Minibinder substitutions against a Cellulomonas DUF2511 protein

The binder covers a leucine-rich helical patch, bordered by polar residues and loops, on a DUF2511 domain-containing protein from Cellulomonas sp. PSBB021. All structures and binding effects described here are computed, and none has been measured.

Target sequence: MFAAVAVLALTSCASESAPTDSISTNGKDLVAAKILEVWPLTVEEGLLECWPDQSVTFTVDDRIYAVNGRARGQLDEHADWADITDIALPGEGVNGSTLDLLDFVSYATNFC

Starting binder, 67 residues: SISRRDRRRIINYVRIGIYDLDVPLEEAGEIVYERYVKKLGSEEAERFLRDALEAAETGDWAEVERQ

Modelled complex:
């Protein structure tokens, strides 16, 4: 006499979103082409990625850096993302790194 | 007088600094002045930077964008 024990298997397939587009970017090439006047990052190249919500990330050695305000506003929600300012060169003058980043952020956002 | 390109660049620097990079308003003004506006050597450029910072403070960009 009976007791069937049903084991309820919780199957949850969480699909991470994927970027809609990507481009490899080399700082030396962008400066030589006069797209940027100065390269503002401590790393020489990486992958720009545009996400469906229009956030922009820059990936170096599997480390993902949030670039624009849309992406940087999500840092608390993405434990594997870091702020792009973490790899900013100091720049010239007072807070020069922030201004050097302005040109890069503008370029990266226009990729989308 | 300053060019339309220079006006656009001042607006963009202020907006990215404040909205994308979360720079406090006073600091954004100092940074944009030292990085860009100072080299223009123009009282008109300095006045336009102040107008752009006021627009950022009030949230009303219509006047500066019309110029």
């Amino acid at each position: 006499m009976f007791a069937a024990v049903a084991v309820l298997a919780l199957t949850s397939c969480a699909s991470e979103s994927a970027p809609t587009d990507s481009i490899s970017t080399n700082g030396k090439d962008l400066v030589a082409a006069k797209i940027l006047e100065v390269w503002p990052l401590t790393v020489e190249e990486g992958l720009l990625e545009c996400w469906p919500d229009q956030s922009v990330t820059f990936t170096v050695d599997d480390r993902i850096y949030a670039v624009n305000g849309r992406a940087r506003g999500q840092l608390d929600e993405h434990a594997d993302w870091a702020d792009i300012t973490d790899i900013a060169l100091p720049g010239e003058g007072v807070n020069g790194s922030t201004l050097d980043l302005l040109d890069f952020v503008s370029y990266a956002t226009n990729f989308c | 007088s300053i060019s339309r390109r220079d006006r656009r660049r001042i607006i963009n620097y202020v907006r990215i600094g404040i909205y994308d990079l979360d720079v406090p308003l006073e600091e954004a003004g100092e940074i944009v002045y030292e990085r860009y506006v100072k080299k223009l050597g123009s009282e008109e450029a300095e006045r336009f930077l102040r107008d752009a910072l006021e627009a950022a403070e009030t949230g009303d960009w219509a006047e500066v964008e019309r110029q």

From the binder's first helix, Tyr13, Ile16 and Leu21 lie against the target surface formed by Leu101, Leu102, Val105 and Ser106. Binder Asp20 meets target Gly69, and Asp22 pairs with target Arg72. From the second helix, Ile31 and Arg35 reach the area of target Leu99. Each mutant is made from the running best and compared with it, and its substitutions carry forward only if it takes that place.

The first mutant, L21Q, replaces a binder leucine that rests on target Leu101 and Leu102. Predicted affinity falls. The mutant has no reliable bound pose, perhaps because a polar amide is a poor partner for leucines.

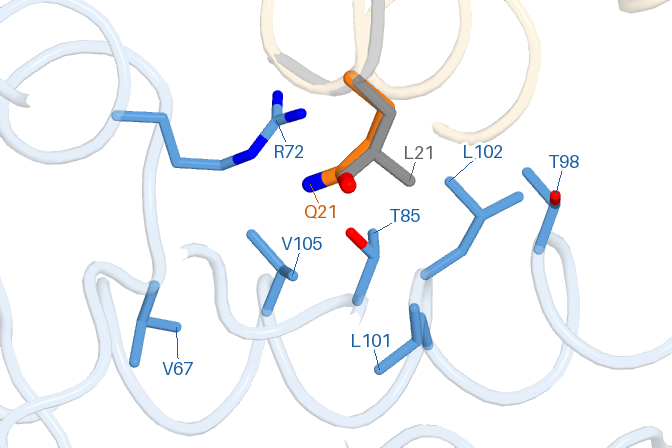
L21Q overlaid on the earlier design's pose, with the old side chain gray, the new one orange and target residues, including Leu101 and Leu102, blue. Only one of the repeated predictions is pictured each time, with dashes for its possible hydrogen bonds; the text follows the consensus of the predictions, so the two can differ.

L21R changes the same leucine and comes with V32I, at a second-helix position that has no steady target contact. The pair is expected to reduce affinity. No binding mode emerges with confidence. Putting a charge against hydrophobic surface is a plausible cause, though V32I may contribute.

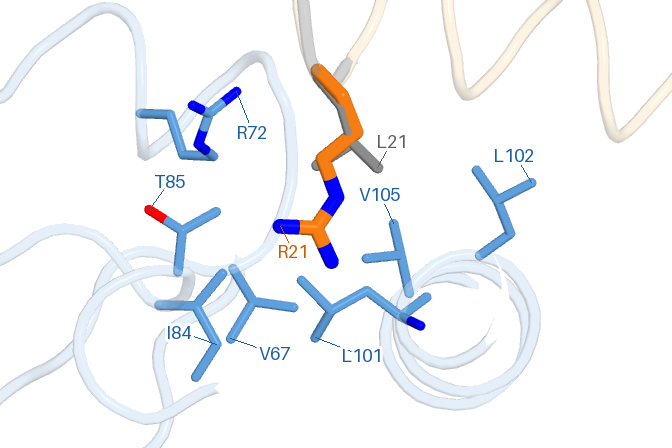
L21R overlaid on the earlier pose, near target Arg72, Leu101 and Leu102.

I2L alters the binder's N-terminal loop, where Ile2 makes no lasting contact with the target. Predicted affinity rises, and this mutant becomes the running best. Leu2 also stays clear of the target, so the contacts do not explain the gain.

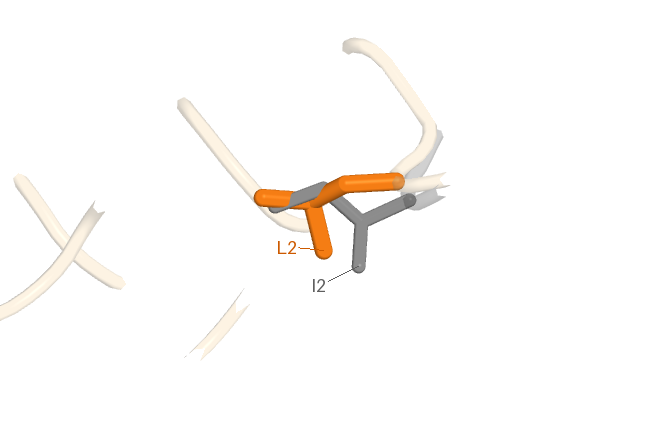
I2L with the old binder overlaid on the new pose and no target residue close enough to draw.

D20E lengthens a first-helix side chain. Binder Asp20 fits against target Asn68, Gly69 and Val105 and hydrogen-bonds to the Gly69 backbone, while its own backbone bonds to Arg72. Predicted affinity decreases, and the mutant's placement is uncertain. Since the charge is unchanged, the likely problem is reach: an extra methylene could carry the carboxylate past its backbone partner.

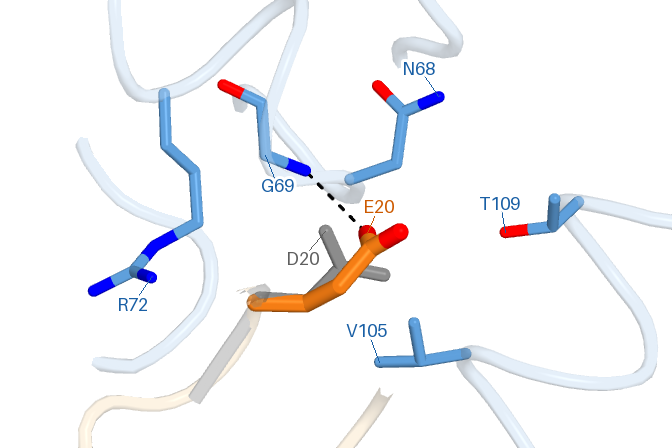
D20E beside target Asn68, Gly69, Arg72 and Val105.

L21A trims the binder leucine lying on target Leu101 and Leu102 to a methyl group. Predicted affinity falls sharply, with no dependable pose. Alanine is nonpolar but probably too short to fill the space.

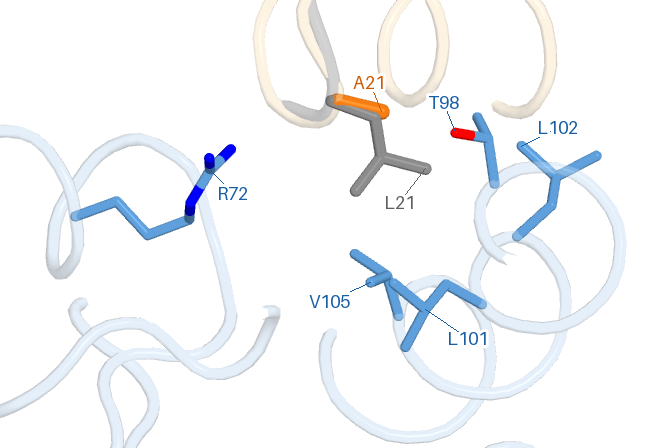
L21A overlaid on the earlier pose, near target Leu101, Leu102 and Val105.

The next mutant combines I16L and R35Q. Binder Ile16 sits on target Leu102, Val105 and Ser106, while Arg35 runs along Leu99 and Leu102 and forms a salt bridge with Asp103. A large decrease in affinity is predicted, and the complex cannot be modelled confidently. Altered branching at 16 or the lost charge at 35 could each be responsible.

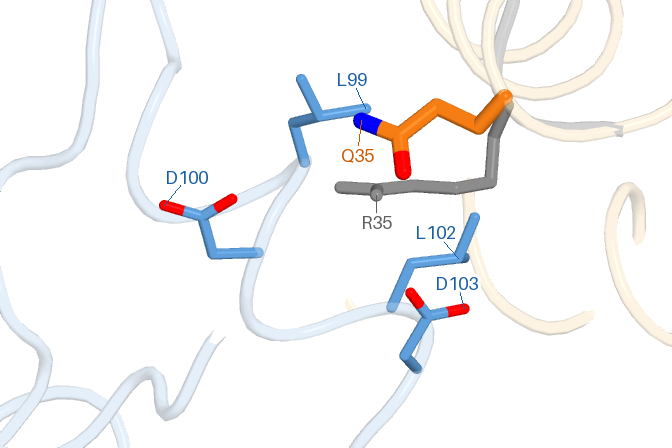
R35Q overlaid on the earlier pose, with target Leu99, Leu102 and Asp103.

G17A adds a methyl group in the first helix, where binder Gly17 only grazes target Leu102. The substitution is expected to enhance affinity and joins I2L in the running best. Ala17 still just brushes Leu102, and binder Arg35 loses its contact with Leu99. Alanine favors helices more than glycine does, so the benefit may come from steadying the helix with a side chain small enough to fit.

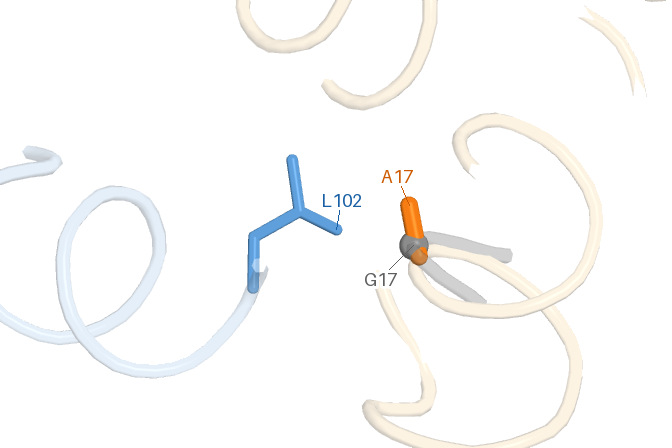
G17A next to target Leu102.

A17L enlarges that alanine, with its light touch on target Leu102. Predicted affinity decreases. Leu17 does pack against Leu102, but binder Ile31 leaves Thr98, and Arg35 regains Leu99 while giving up its packing on Leu102 and Asp103. The added bulk seems to win a local contact at the expense of the second helix's fit.

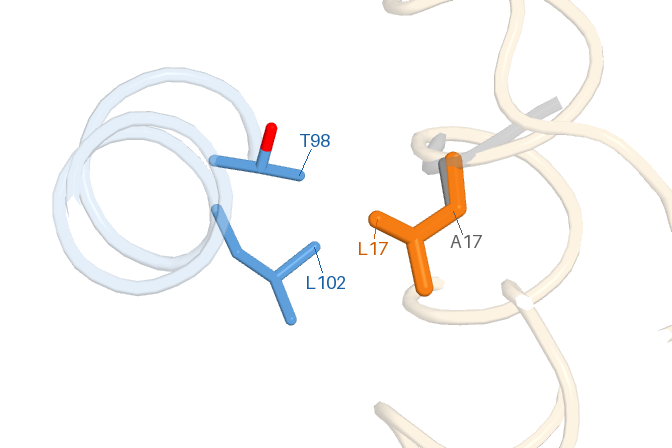
A17L with target Thr98 and Leu102.

D20S and R35Y come together. Binder Asp20 hydrogen-bonds to the target Gly69 backbone, and Arg35 in the running best touches Leu102 and forms salt bridges with Glu37 and Asp103. Predicted affinity falls steeply, and no trustworthy pose remains. Serine may be too short to reach Gly69 and tyrosine cannot make a salt bridge, but their effects are not separable here.

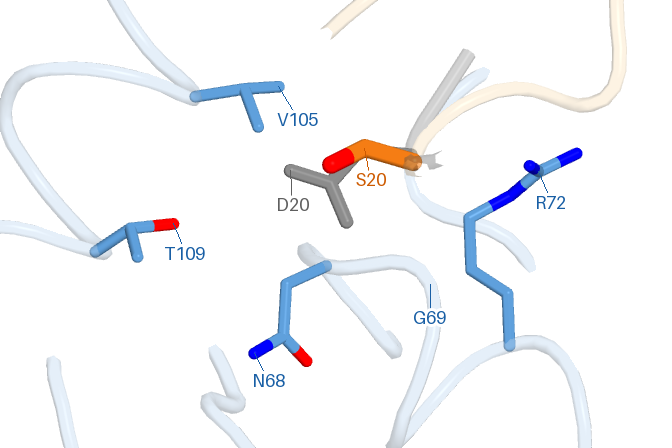
D20S near target Asn68, Gly69, Arg72 and Val105.

L21Q is next made in the binder carrying Leu2 and Ala17, where Leu21 still contacts target Leu101 and Leu102. This time the predicted decrease in affinity is large. The pose is again unresolved, which suggests that the polar amide is a poor match in either background.

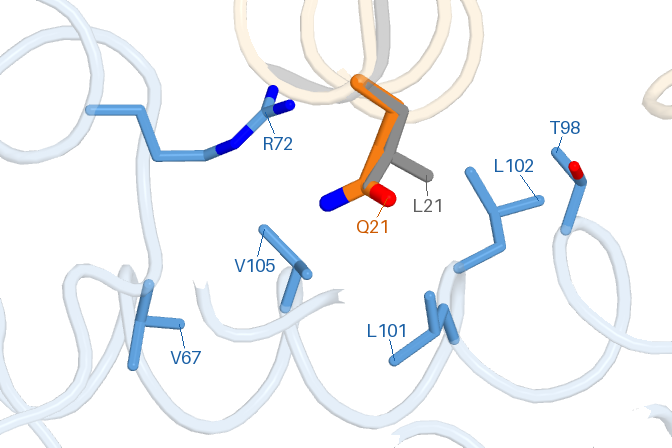
L21Q overlaid on the earlier pose, among target Val67, Leu101, Leu102 and Val105.

L21W places an indole at the same leucine contact, and V23N changes a binder loop residue that skims target Thr98. Together they are expected to reduce affinity greatly. The mutant finds no convincing position on the target. Tryptophan may be too bulky for the site, although the polar Asn23 could share the blame.

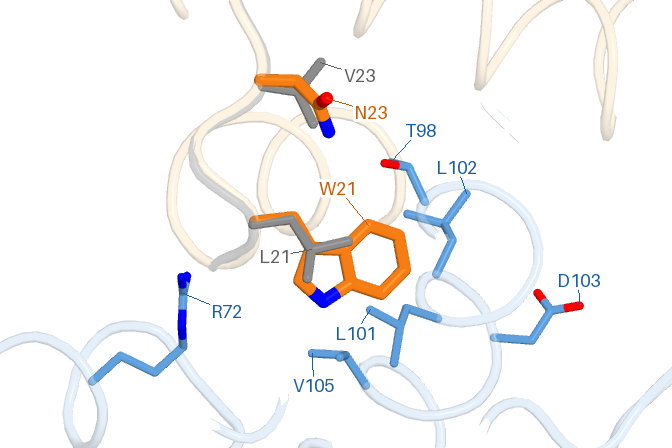
L21W and V23N overlaid on the earlier pose, with target Thr98, Leu101 and Leu102.

Another mutant pairs Y13H with L21Y. Binder Tyr13 leans on target Leu102 and hydrogen-bonds to Asp103, and Leu21 covers Leu101 and Leu102. Predicted affinity falls by a wide margin. The binder shifts, leaving His13 on Ser106, while Tyr21 bonds to the Val67 backbone and touches Arg72, Thr85, Leu102 and Val105. Binder Arg35 gains a salt bridge to Asp100, but Asp22 loses its own to Arg72 and Asp20 leaves Val105. The new contacts apparently fail to make up for the original arrangement, and either substitution could drive the shift.

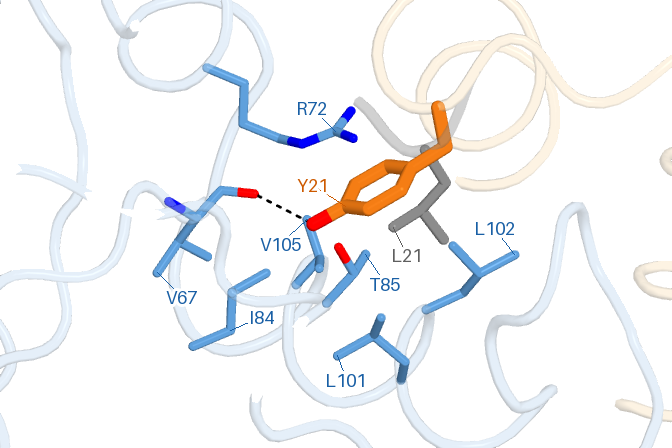
L21Y among target Val67, Arg72, Thr85, Leu102 and Val105.

I16L is now made alone, at the binder isoleucine that rests on target Leu102, Val105 and Ser106. Predicted affinity decreases markedly, and the bound pose becomes uncertain. Leucine and isoleucine are isomers, so this site probably depends on where the side chain branches. The substitution could by itself account for the earlier result with R35Q.

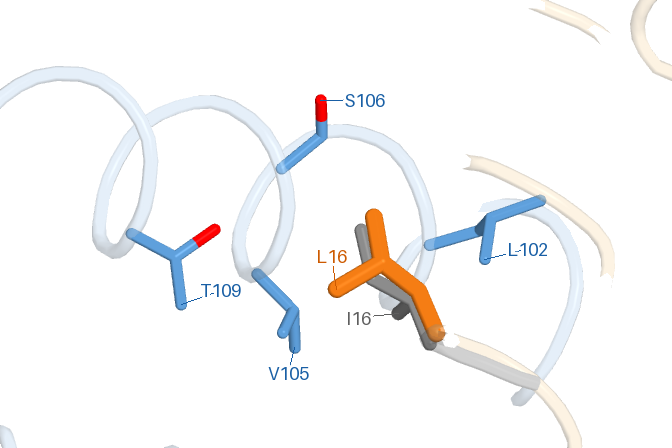
I16L facing target Leu102, Val105 and Ser106.

R7K and R35K each exchange arginine for lysine. Binder Arg7 has no persistent target contact, whereas Arg35 touches Leu102 and pairs with Glu37 and Asp103. Predicted affinity increases greatly, and both substitutions enter the running best. Lys35 keeps the Asp103 salt bridge, packs along Leu99 and Leu102, and hydrogen-bonds to the Leu99 backbone. The Glu37 salt bridges from binder positions 35 and 39 disappear, as does the contact of Leu21 with Leu102. Lysine's compact charged tip may suit the space between Leu99 and Asp103. Lys7 remains off the interface, which makes R35K the likelier contributor, though neither is tested alone.

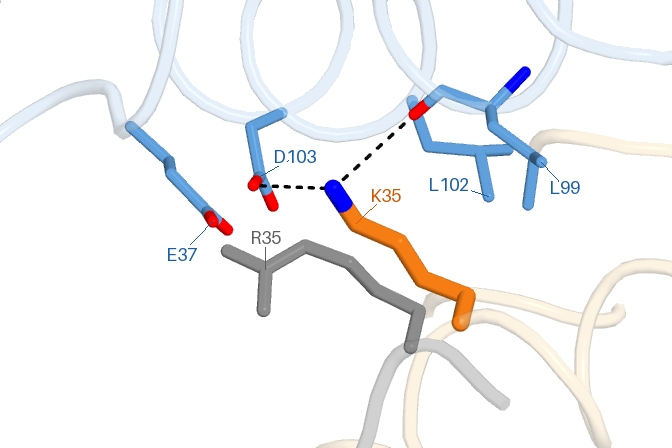
R35K with target Glu37, Leu99, Leu102 and Asp103.

E34D shortens a second-helix glutamate that lies against target Leu99. It is expected to reduce affinity. Asp34 hardly reaches Leu99, suggesting that glutamate's longer carbon chain supplies useful packing. Aspartate is also less favorable in a helix.

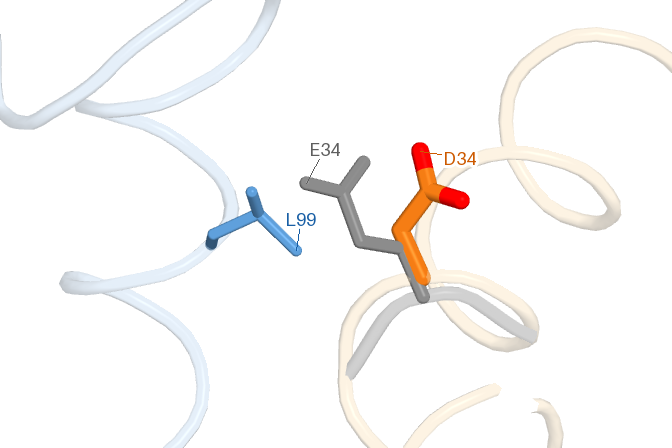
E34D beside target Leu99.

A17F introduces an aromatic ring where binder Ala17 lightly touches target Leu102. Predicted affinity falls a long way, and no pose is well supported. Taken with A17L, this points to a gap too narrow for large side chains.

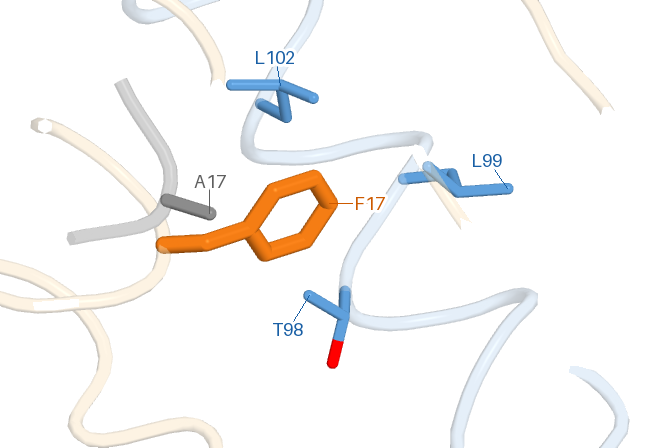
A17F near target Thr98, Leu99 and Leu102.

Y13L is combined with K35N. Both original binder residues contact target Leu102 and Asp103, Tyr13 with a hydrogen bond to the aspartate and Lys35 with a salt bridge. The mutant is expected to reduce affinity substantially. Leu13 packs on Leu99 and Leu102, while Asn35 retains only packing on Leu99. Binder Arg9 picks up a salt bridge to Asp103, and Ala17 and Leu21 settle onto Leu102, but Ile31 leaves Asn95. Losing the original polar links to Asp103 probably outweighs these gains, though the cost cannot be assigned to one substitution.

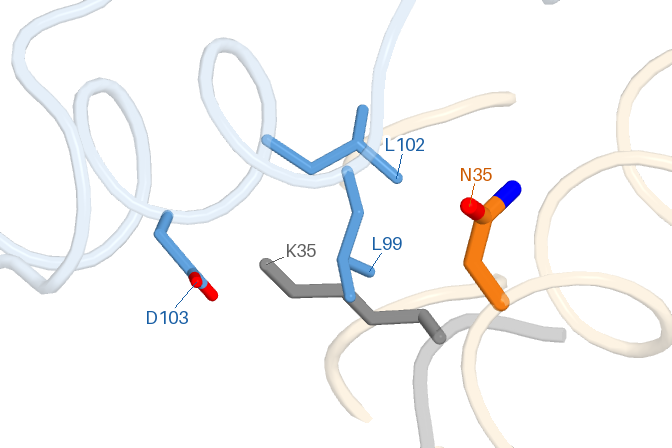
K35N with target Leu99, Leu102 and Asp103.

The best design overall carries I2L, R7K, G17A and R35K. Its modelled interface is confident, and its predicted affinity is far higher than that of the starting binder.

Final sequence: SLSRRDKRRIINYVRIAIYDLDVPLEEAGEIVYEKYVKKLGSEEAERFLRDALEAAETGDWAEVERQ

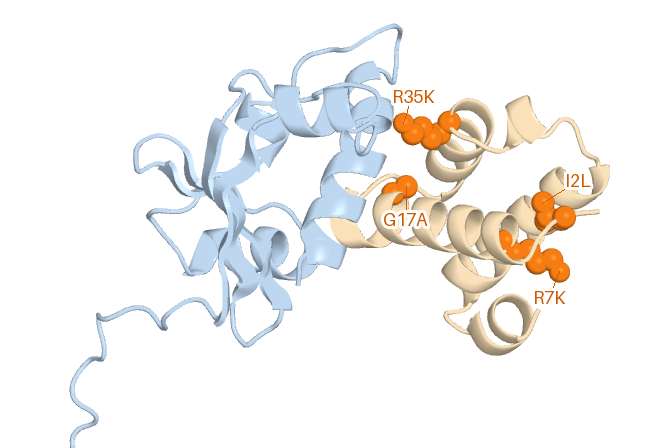
The final complex, with the target pale blue, the binder pale orange and side chains that differ from the start as orange spheres.

For this target, the predictions favor closely fitted aliphatic side chains on the hydrophobic patch: binder Ile16 against Leu102, Val105 and Ser106, and Leu21 against Leu101. Even leucine is disfavored at 16, and every polar, smaller or aromatic replacement tried at 21 lowers predicted affinity, some in combination with other substitutions. Position 17 does best with alanine and appears to have no room for leucine or phenylalanine. On the second helix, Glu34 supplies the length to reach target Leu99, and Ile31, never varied, covers Asn95 and Thr98.

Around that patch, the predictions favor polar groups with the proper reach. Binder Asp20 suits the target Gly69 backbone better than the longer glutamate, and Asp22, also never varied, pairs with Arg72. Target Asp103 is best served by a hydrogen bond from Tyr13 and a salt bridge from Lys35, although those positions were changed only in double mutants. The changes to avoid are removing these polar partners and adding bulk that gains a contact while displacing its neighbors.